The target was the IIA component of a bacterial PTS system, fructose subfamily.

Target sequence: MTVNLMDLMPMSLVKLDLKGCTREEVIEEMAEMICCEGFLGDRDAYVRDVMAREALGTTGVGMGIAIPHGKSSGVKKPCVAFGRKASGIEWGSLDGEPARLVFMIAVPAEGALDQHLKILQSLSRRLMDDPLREGLMRATSPSDAIALLCRED

Starting nanobody, numbered sequentially along the chain: QVQLVESGGGLVQAGGSLRLSCAASRRTFEILFMAWFRQAPGKEREFVAKIAWGYGSTTYGDSVKGRFTISRDKGKNTVYLQMDSLKPEDTAVYYCAALVVLGDTALGPFQYYWGQGTQVTVSS

Structure prediction before any mutation:
């Protein structure tokens, strides 16, 4: 464990009340949030790259989780954003469930990202855990959500 | 890169049981969950069951709930599907699937892999 999640997911990249009603609207909404925090040099390129990845096959993992992502020359530094939509967003997930917990990954097109990918591996393993997902659904603040995600069980 | 090898399919009488196995061969990946799907002739692929690899929580399709049990052996990288009270409607090719974290791929951190399938035939 050598990557600080707070360096990848500041509280300003957590939105517990996503407004978007579609997969595309949510991707746009979260990309705007990522851009406003200075992680993108070219927002439109990043959005295009995420949409292109989505077109190859859903990033709706199942169990209410979607992880939209794409390597992009539009990304200045790696980050993870978290968005919640309690009513659910159709994501074409393999288990037929709507996405309620959306983790959007931004990574540069080049560079060594092994450390950040290891954090994403650990996070992804954690997201298979029912108590963590239930806790994220109940979180009342970005700091609560980050605390849940950083906790080692 | 990841190979999934199913076994245990075959012909069985209605009301009978079968146990499917699926072994995953992998050295540097993490399995997030493994699942079973099935496809009857002329129909779309249908979700059967999944199991979270680390924590063991399970989810079942409505048509098999109460009759099928998914389990895993983490040491063998193997998932099992115990199928009881089989019906002719359960006749299908059963596919093993795994969601893995690859970490190093240009496609991002997640990838589904599918086995070749194993035939289950339930005679009336």
């Amino acid at each position: 464990m050598t990557v600080n999640l707070m360096d990848l997911m500041p509280m300003s990249l957590v939105k517990l009340d996503l407004k978007g009603c579609t997969r595309e609207e949510v991707i746009e909404e979260m990309a705007e949030m990522i851009c406003c925090e200075g992680f993108l040099g070219d927002r439109d390129a990043y959005v295009r790259d995420v949409m292109a990845r989505e077109a190859l096959g859903t990033t709706g993992v199942g169990m209410g989780i979607a992880i939209p992502h794409g390597k992009s020359s539009g990304v200045k530094k790696p980050c993870v954003a978290f968005g919640r939509k309690a009513s659910g967003i159709e994501w074409g997930s393999l288990d037929g469930e709507p996405a309620r917990l959306v983790f959007m990954i931004a990574v540069p097109a080049e560079g060594a990202l092994d450390q950040h990918l290891k954090i994403l591996q650990s996070l992804s393993r954690r997201l298979m855990d029912d108590p963590l997902r239930e806790g994220l659904m109940r979180a009342t603040s970005p700091s609560d959500a980050i605390a849940l995600l950083c906790r080692e069980d | 890169q990841v190979q999934l090898v199913e076994s245990g399919g075959g012909l069985v009488q209605a009301g009978g049981s079968l146990r499917l196995s699926c072994a995953a061969s992998r050295r540097t990946f993490e399995i997030l969950f493994m699942a079973w799907f099935r496809q009857a002739p002329g129909k779309e692929r249908e979700f059967v069951a999944k199991i979270a690899w680390g924590y063991g929580s399970t989810t079942y399709g409505d048509s098999v709930k109460g009759r099928f049990t998914i389990s895993r052996d983490k040491g063998k990288n193997t998932v099992y599907l115990q199928m009881d009270s089989l019906k002719p409607e359960d006749t299908a090719v059963y596919y093993c699937a795994a969601l893995v974290v690859l970490g190093d791929t240009a496609l991002g951190p997640f990838q589904y892999y599918w086995g070749q399938g194993t035939q289950v035939t339930v005679s009336s």

All structures and effects on binding here are computed estimates, presumably reasonable but never measured.

## Step 1

In the variant with binder swaps Ala52 to Ile, Thr105 to Pro and Phe110 to Leu, the predicted interaction was roughly preserved. Ile52 reached target Met63 and Met128, while the smaller Leu110 kept target Ile67 but lost Ser124, perhaps an even trade. Position 105 stayed peripheral. The starting design remained the template, the base for further swaps.

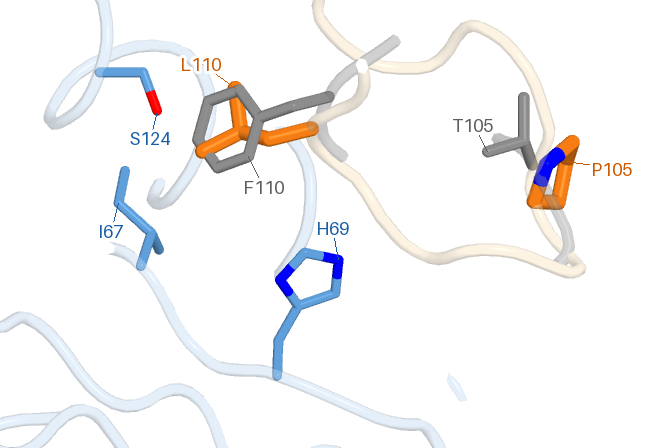
Phe110 to Leu and Thr105 to Pro (old side chains gray, new orange), with target Ile67, His69 and Ser124 (blue). Here and below, any dashes link polar atoms that lie close in one sampled model; only those that persist from model to model count as bonds in the text.

## Step 2

With Leu32 to Val, Tyr55 to Trp and Phe110 to Asp, the complex was predicted to be far less stable. The binder could not be placed reliably. Phe110 had rested against target Ile67 and Ser124, where a charge was probably unwelcome.

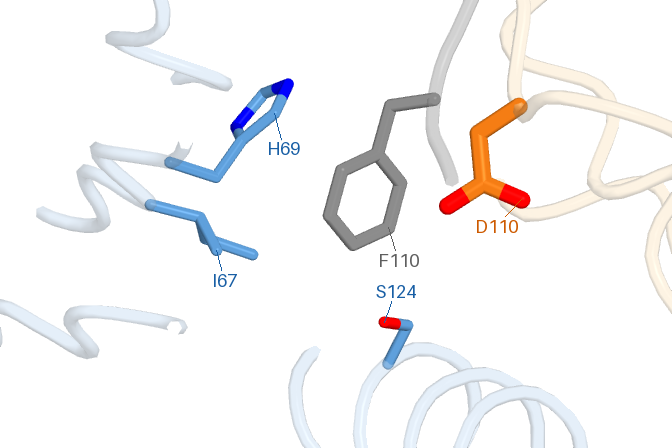
Phe110 to Asp, overlaid on the template's pose, with target Ile67, His69 and Ser124.

## Step 3

Following Leu32 to Glu, Thr105 to Gln and Pro109 to Leu, predicted affinity fell far below the template's. No dependable pose emerged. The swaps may have disrupted Leu32's packing against target Ser124, Arg125 and Met128, or Pro109's against target His69.

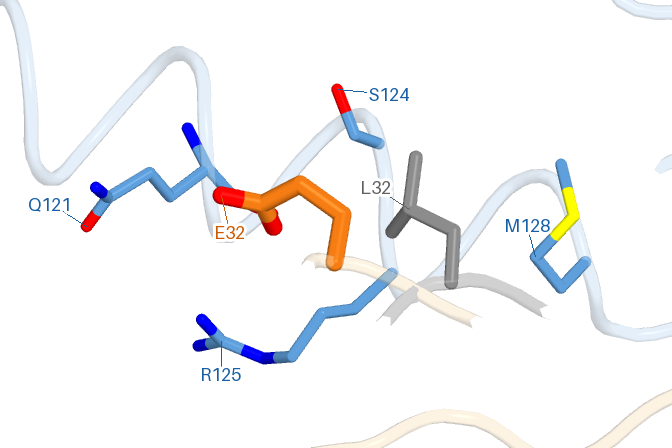
Leu32 to Glu, with target Ser124, Arg125 and Met128.

## Step 4

In the Ala106 to Glu, Leu107 to His and Pro109 to Asp variant, the modelled interaction was strengthened. Asp109 kept proline's packing on target His69, added a hydrogen bond to it and formed a salt bridge with target Arg53. This plausibly outweighed the loss of position 107's backbone hydrogen bonds to that pair. Glu106 made only glancing contact. The pose shifted, bringing binder framework residues Phe37 and Phe47 onto target Leu94 and Asp95. This variant became the template.

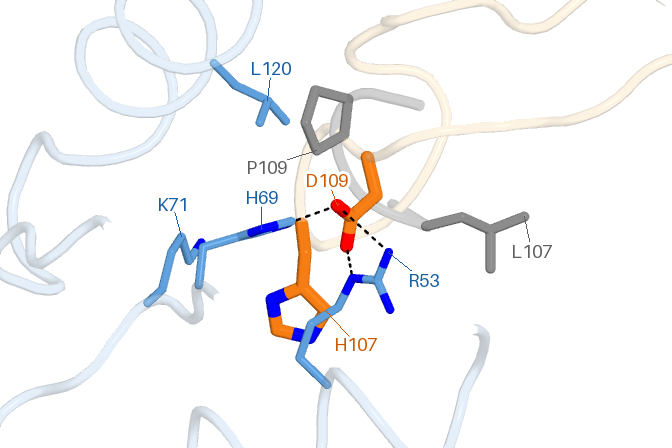
Pro109 to Asp and Leu107 to His, the earlier binder overlaid on the variant's pose, with target Arg53, His69 and Lys71.

## Step 5

Once the binder acquired Leu32 to Arg, Ser57 to Pro and Tyr112 to Asn, the complex was expected to be much less stable. Its geometry was uncertain. Leu32 had lain against target Met128 and Tyr112 against target Leu94, nonpolar partners that likely suited Arg and Asn poorly.

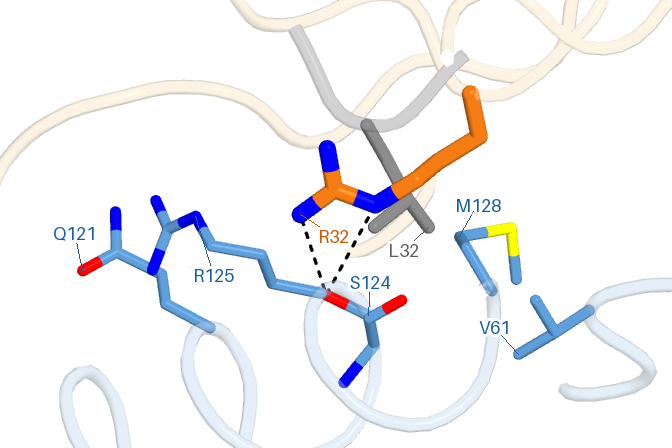
Leu32 to Arg, with target Ser124, Arg125 and Met128.

## Step 6

Computed affinity after Leu32 to Met, Asp109 to Tyr and Phe110 to Tyr decreased sharply. Met32 lost target Met128, and Tyr109 exchanged the bonds to target Arg53 and His69 for packing on Leu117. Tyr110's new hydrogen bonds to target Arg53 and Ser124 apparently could not compensate.

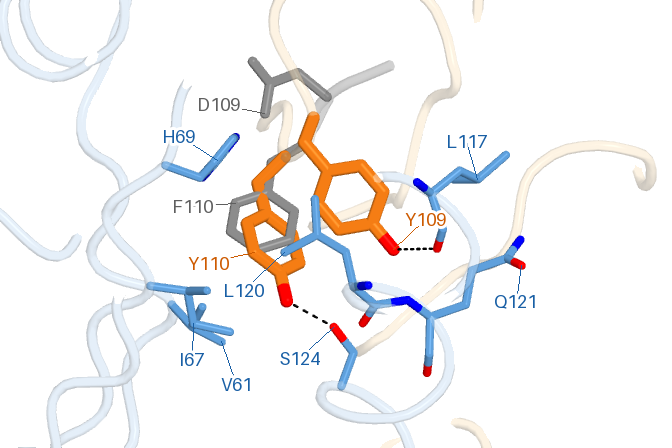
Phe110 to Tyr and Asp109 to Tyr, with target His69, Leu117 and Ser124.

## Step 7

In the Glu30 to Ala, Ser57 to Thr and Leu99 to Tyr variant, the predicted interaction was greatly weakened. Alanine could not keep Glu30's salt bridge to target Arg125, and Tyr99 may have been too bulky beside target Val61, but there was no trustworthy pose to check.

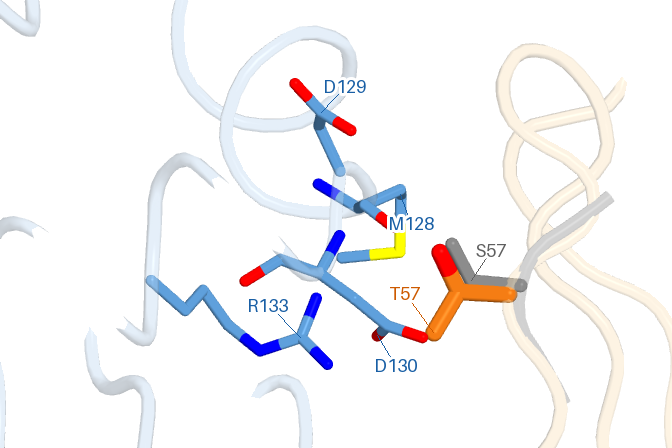
Ser57 to Thr, overlaid on the template's pose, with target Met128, Asp129 and Asp130.

## Step 8

With Phe33 to Tyr, Ser57 to Thr and Val101 to Ile, the modelled complex was about as stable as before. Tyr33 gained a hydrogen bond to the target backbone at Val61, while Thr57 lost one at target Met128 and Ile101 left target Leu120. Gains and losses seemingly cancelled, and the template was kept.

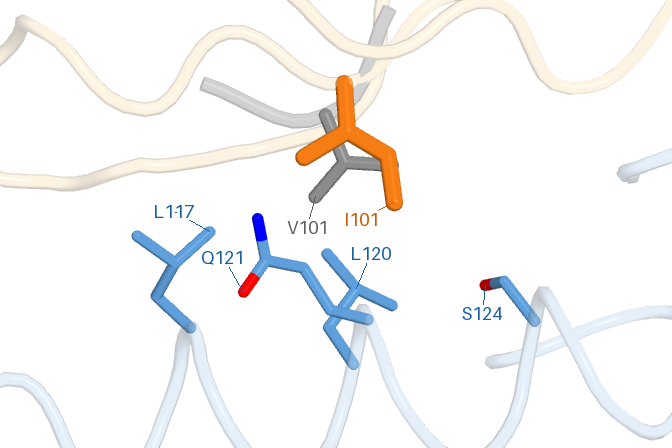
Val101 to Ile, with target Leu120 and Gln121.

## Step 9

Following Val101 to Tyr, Gly103 to Asn and Phe110 to Met, expected affinity decreased. Tyr101 added packing on target Leu117, which Asn103 only grazed, and Met110 held target Thr59 and Val61 but lost Leu120. These contacts did not clearly explain the decline.

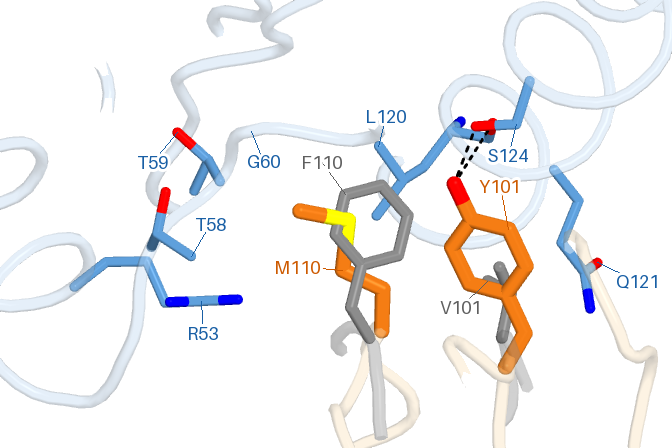
Phe110 to Met and Val101 to Tyr, with target Thr59, Leu120 and Gln121.

## Step 10

In the Glu30 to Met, Gly103 to Tyr and Phe110 to Lys variant, the computed interaction was far weaker. No convincing pose was found. Phe110 had sat among target Thr59, Val61 and Leu120, a largely nonpolar patch where burying lysine would presumably be costly.

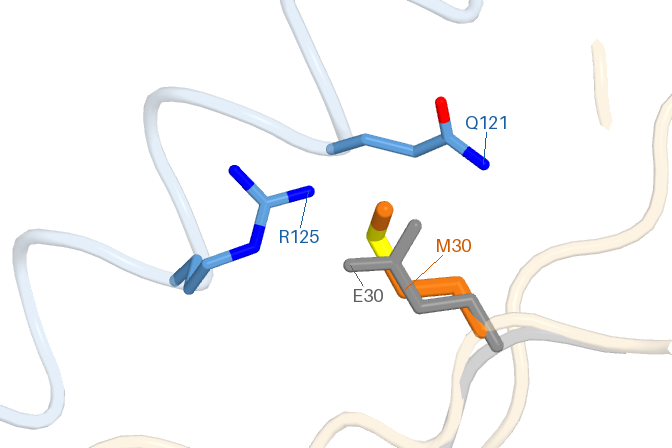
Glu30 to Met, overlaid on the template's pose, with target Gln121 and Arg125.

## Step 11

Given Ser57 to Gly, Leu102 to Val and Phe110 to Asp, the complex was predicted to be far less stable. Placement was again unreliable. Leu102 had only brushed target Leu117, so suspicion fell more on the charge at binder position 110, though it was never tested alone.

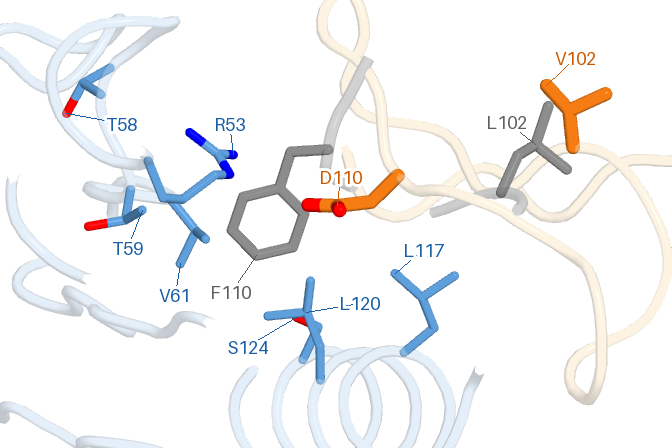
Phe110 to Asp and Leu102 to Val, with target Val61, Leu117 and Leu120.

## Step 12

Predicted affinity following Glu30 to Trp, Leu99 to Val and Phe110 to Leu increased greatly. Trp30 replaced the salt bridge to target Arg125 with packing, and Leu110 kept target Thr59 and Val61 while releasing Leu120. Binder Val99 and Ala97 now met target Leu94, and binder Lys50 gained a salt bridge to target Glu97. Smaller hydrophobic side chains may have let the binder settle closer, but no single swap could be credited. All three entered the template.

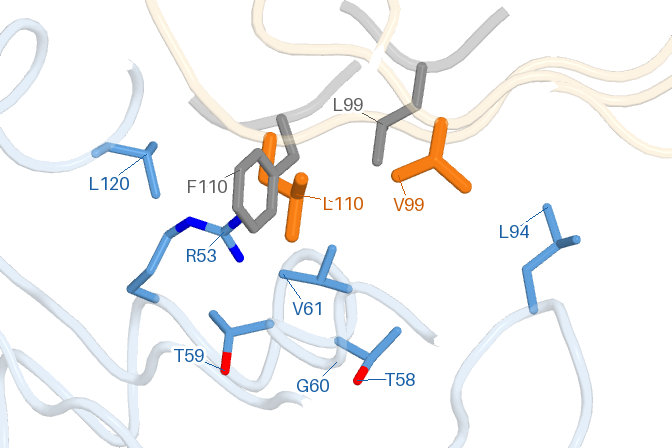
Phe110 to Leu and Leu99 to Val, with target Thr59, Val61 and Leu94.

## Step 13

In the Phe33 to Lys, Lys50 to Ile and Tyr112 to Thr variant, the modelled interaction was severely weakened, leaving no credible pose. Phe33 had covered target Gly62 and Met63, Lys50 had paired with target Asp95 and Glu97, and Tyr112 had hydrogen-bonded to the target backbone at Gly60 and Leu94. The replacements seemed ill suited to those roles.

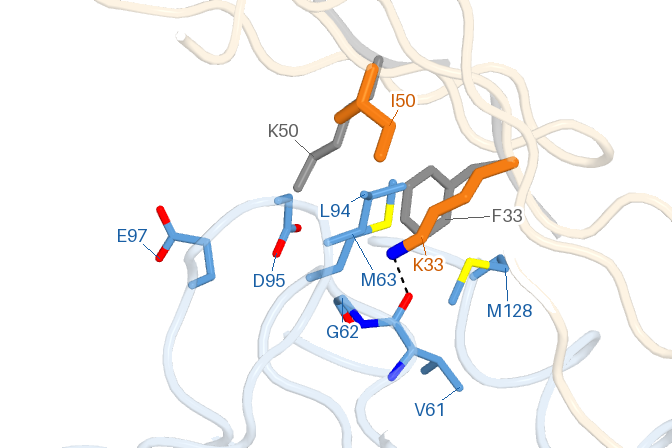
Phe33 to Lys and Lys50 to Ile, with target Met63, Asp95 and Glu97.

## Step 14

Once the binder acquired Trp30 to Asp, Leu32 to Val and Ala97 to Met, the complex was expected to be less stable. Asp30 restored a salt bridge to target Arg125, which the shorter Val32 no longer reached. Met97 stayed on target Leu94 while binder Phe37 and Val99 lost it, suggesting crowding.

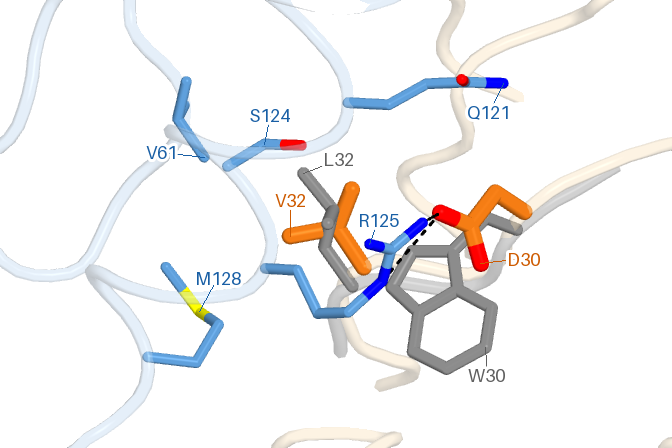
Leu32 to Val and Trp30 to Asp, with target Ser124, Arg125 and Met128.

## Step 15

After Phe33 to Val, Val99 to Leu and Leu102 to Ile, computed affinity dropped. Val33 was probably too short to match the ring's packing on target Gly62 and Met63. Leu99 touched target Val61 instead of Leu94, binder Lys50 lost target Glu97, and position 102 stayed marginal.

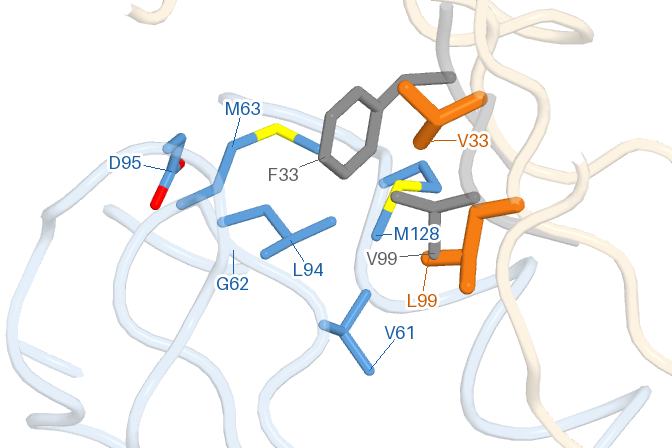
Phe33 to Val and Val99 to Leu, with target Val61, Met63 and Leu94.

## Step 16

In the Phe33 to Tyr, Gly103 to Arg and Gly108 to Ser variant, the predicted interaction was weakened. The new residues made polar contacts with the target's Val61 backbone, Asp114 and Arg53, respectively. However, binder Lys50 and Ser57 lost their bonds to target Glu97 and Asp130, and replacing two glycines may have strained the binder's CDR3 loop.

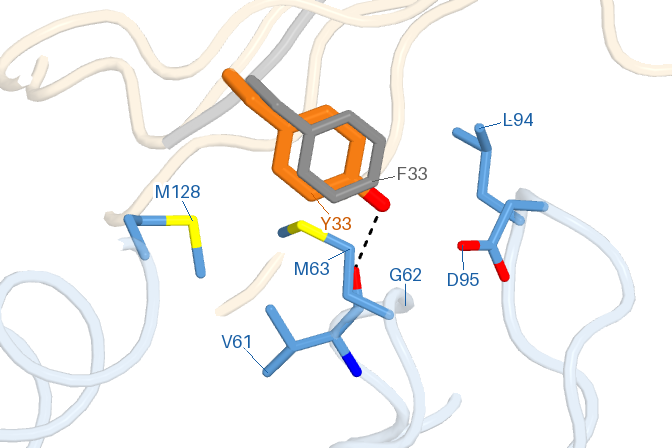
Phe33 to Tyr, with target Val61, Gly62 and Met63.

## Step 17

With Leu32 to Ile, Tyr55 to His and Tyr112 to His, the modelled complex was less stable. Ile32 traded target Arg125 for Val61. His55 lost target Asp129, and His112 lost target Ser93 and the hydrogen bond to Leu94's backbone, perhaps because histidine lacks tyrosine's reach.

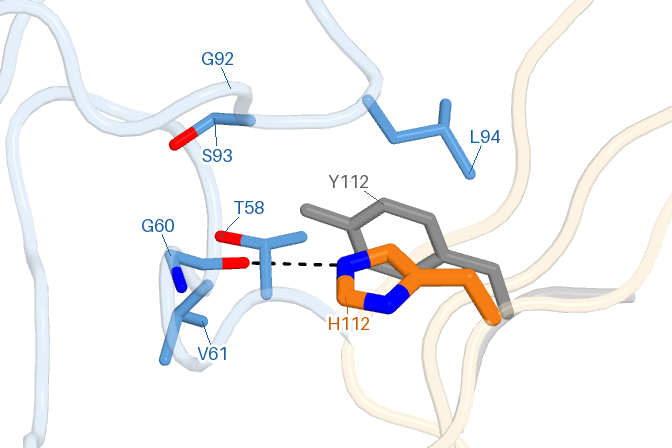
Tyr112 to His, with target Gly60, Ser93 and Leu94.

## Step 18

Following Trp30 to Gln, Ser57 to Tyr and Gly103 to Phe, predicted affinity rose above the template's. Gln30 stayed against target Arg125. Where Ser57 had hydrogen-bonded to target Asp130, Tyr57 bonded to target Asp129 and lay along Asp129, Asp130 and Pro131. Phe103 reached target Gln121. The two rings plausibly widened the interface, and all three swaps were kept.

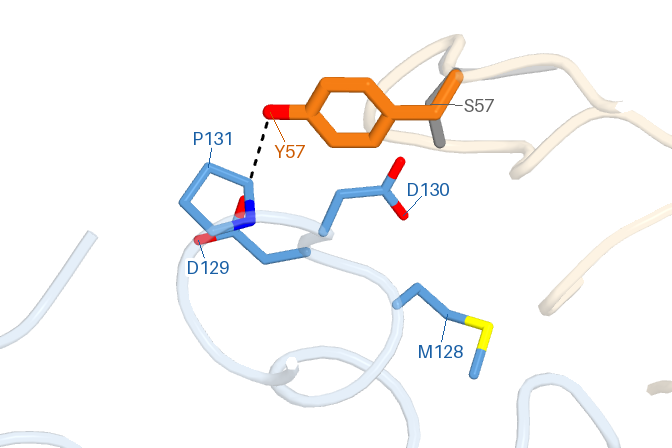
Ser57 to Tyr, with target Asp129, Asp130 and Pro131.

## What the predictions favored

The best design combined steps 4, 12 and 18 and was predicted to bind far better than the start: QVQLVESGGGLVQAGGSLRLSCAASRRTFQILFMAWFRQAPGKEREFVAKIAWGYGYTTYGDSVKGRFTISRDKGKNTVYLQMDSLKPEDTAVYYCAAVVVLFDTEHGDLQYYWGQGTQVTVSS

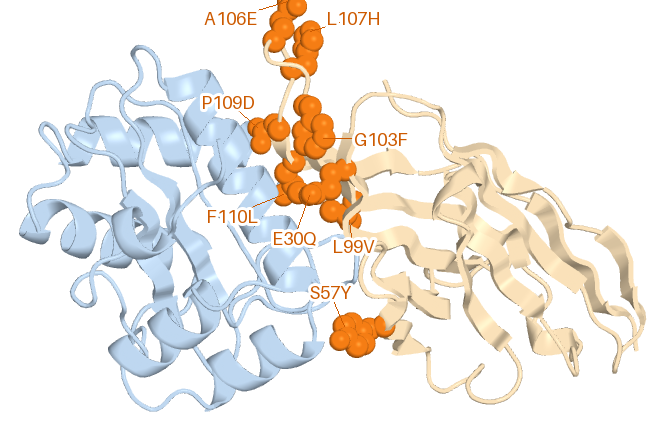
The final complex, with the target pale blue, the binder pale orange and side chains changed from the start as orange spheres.

Since swaps always came in groups, preferences at single positions were inferred. In CDR3, the predictions favored Asp109 facing target Arg53 and His69, a hydrophobic Leu110 on target Thr59 and Val61, and Tyr112 hydrogen-bonding to the target backbone at Thr58 and Gly60. Small Ala97 and Val99 shared target Leu94 with binder Phe37, Tyr112 and Trp114.

Elsewhere, they favored Leu32 on target Ser124 and Met128, an aromatic Phe33 on target Met63, and a positive Lys50 beside target Asp95 and Glu97. Tyrosines at binder positions 55 and 57 suited the target stretch from Met128 to Pro131, and nonpolar Val101 and Phe103 suited target Gln121. Binder position 30 did not appear to need a salt bridge.

The predictions went against variants that put a charge at binder position 110, replaced Leu32 or Tyr112, removed the ring at 33, or gave up the salt bridges of Lys50 or Asp109, even when new contacts formed elsewhere.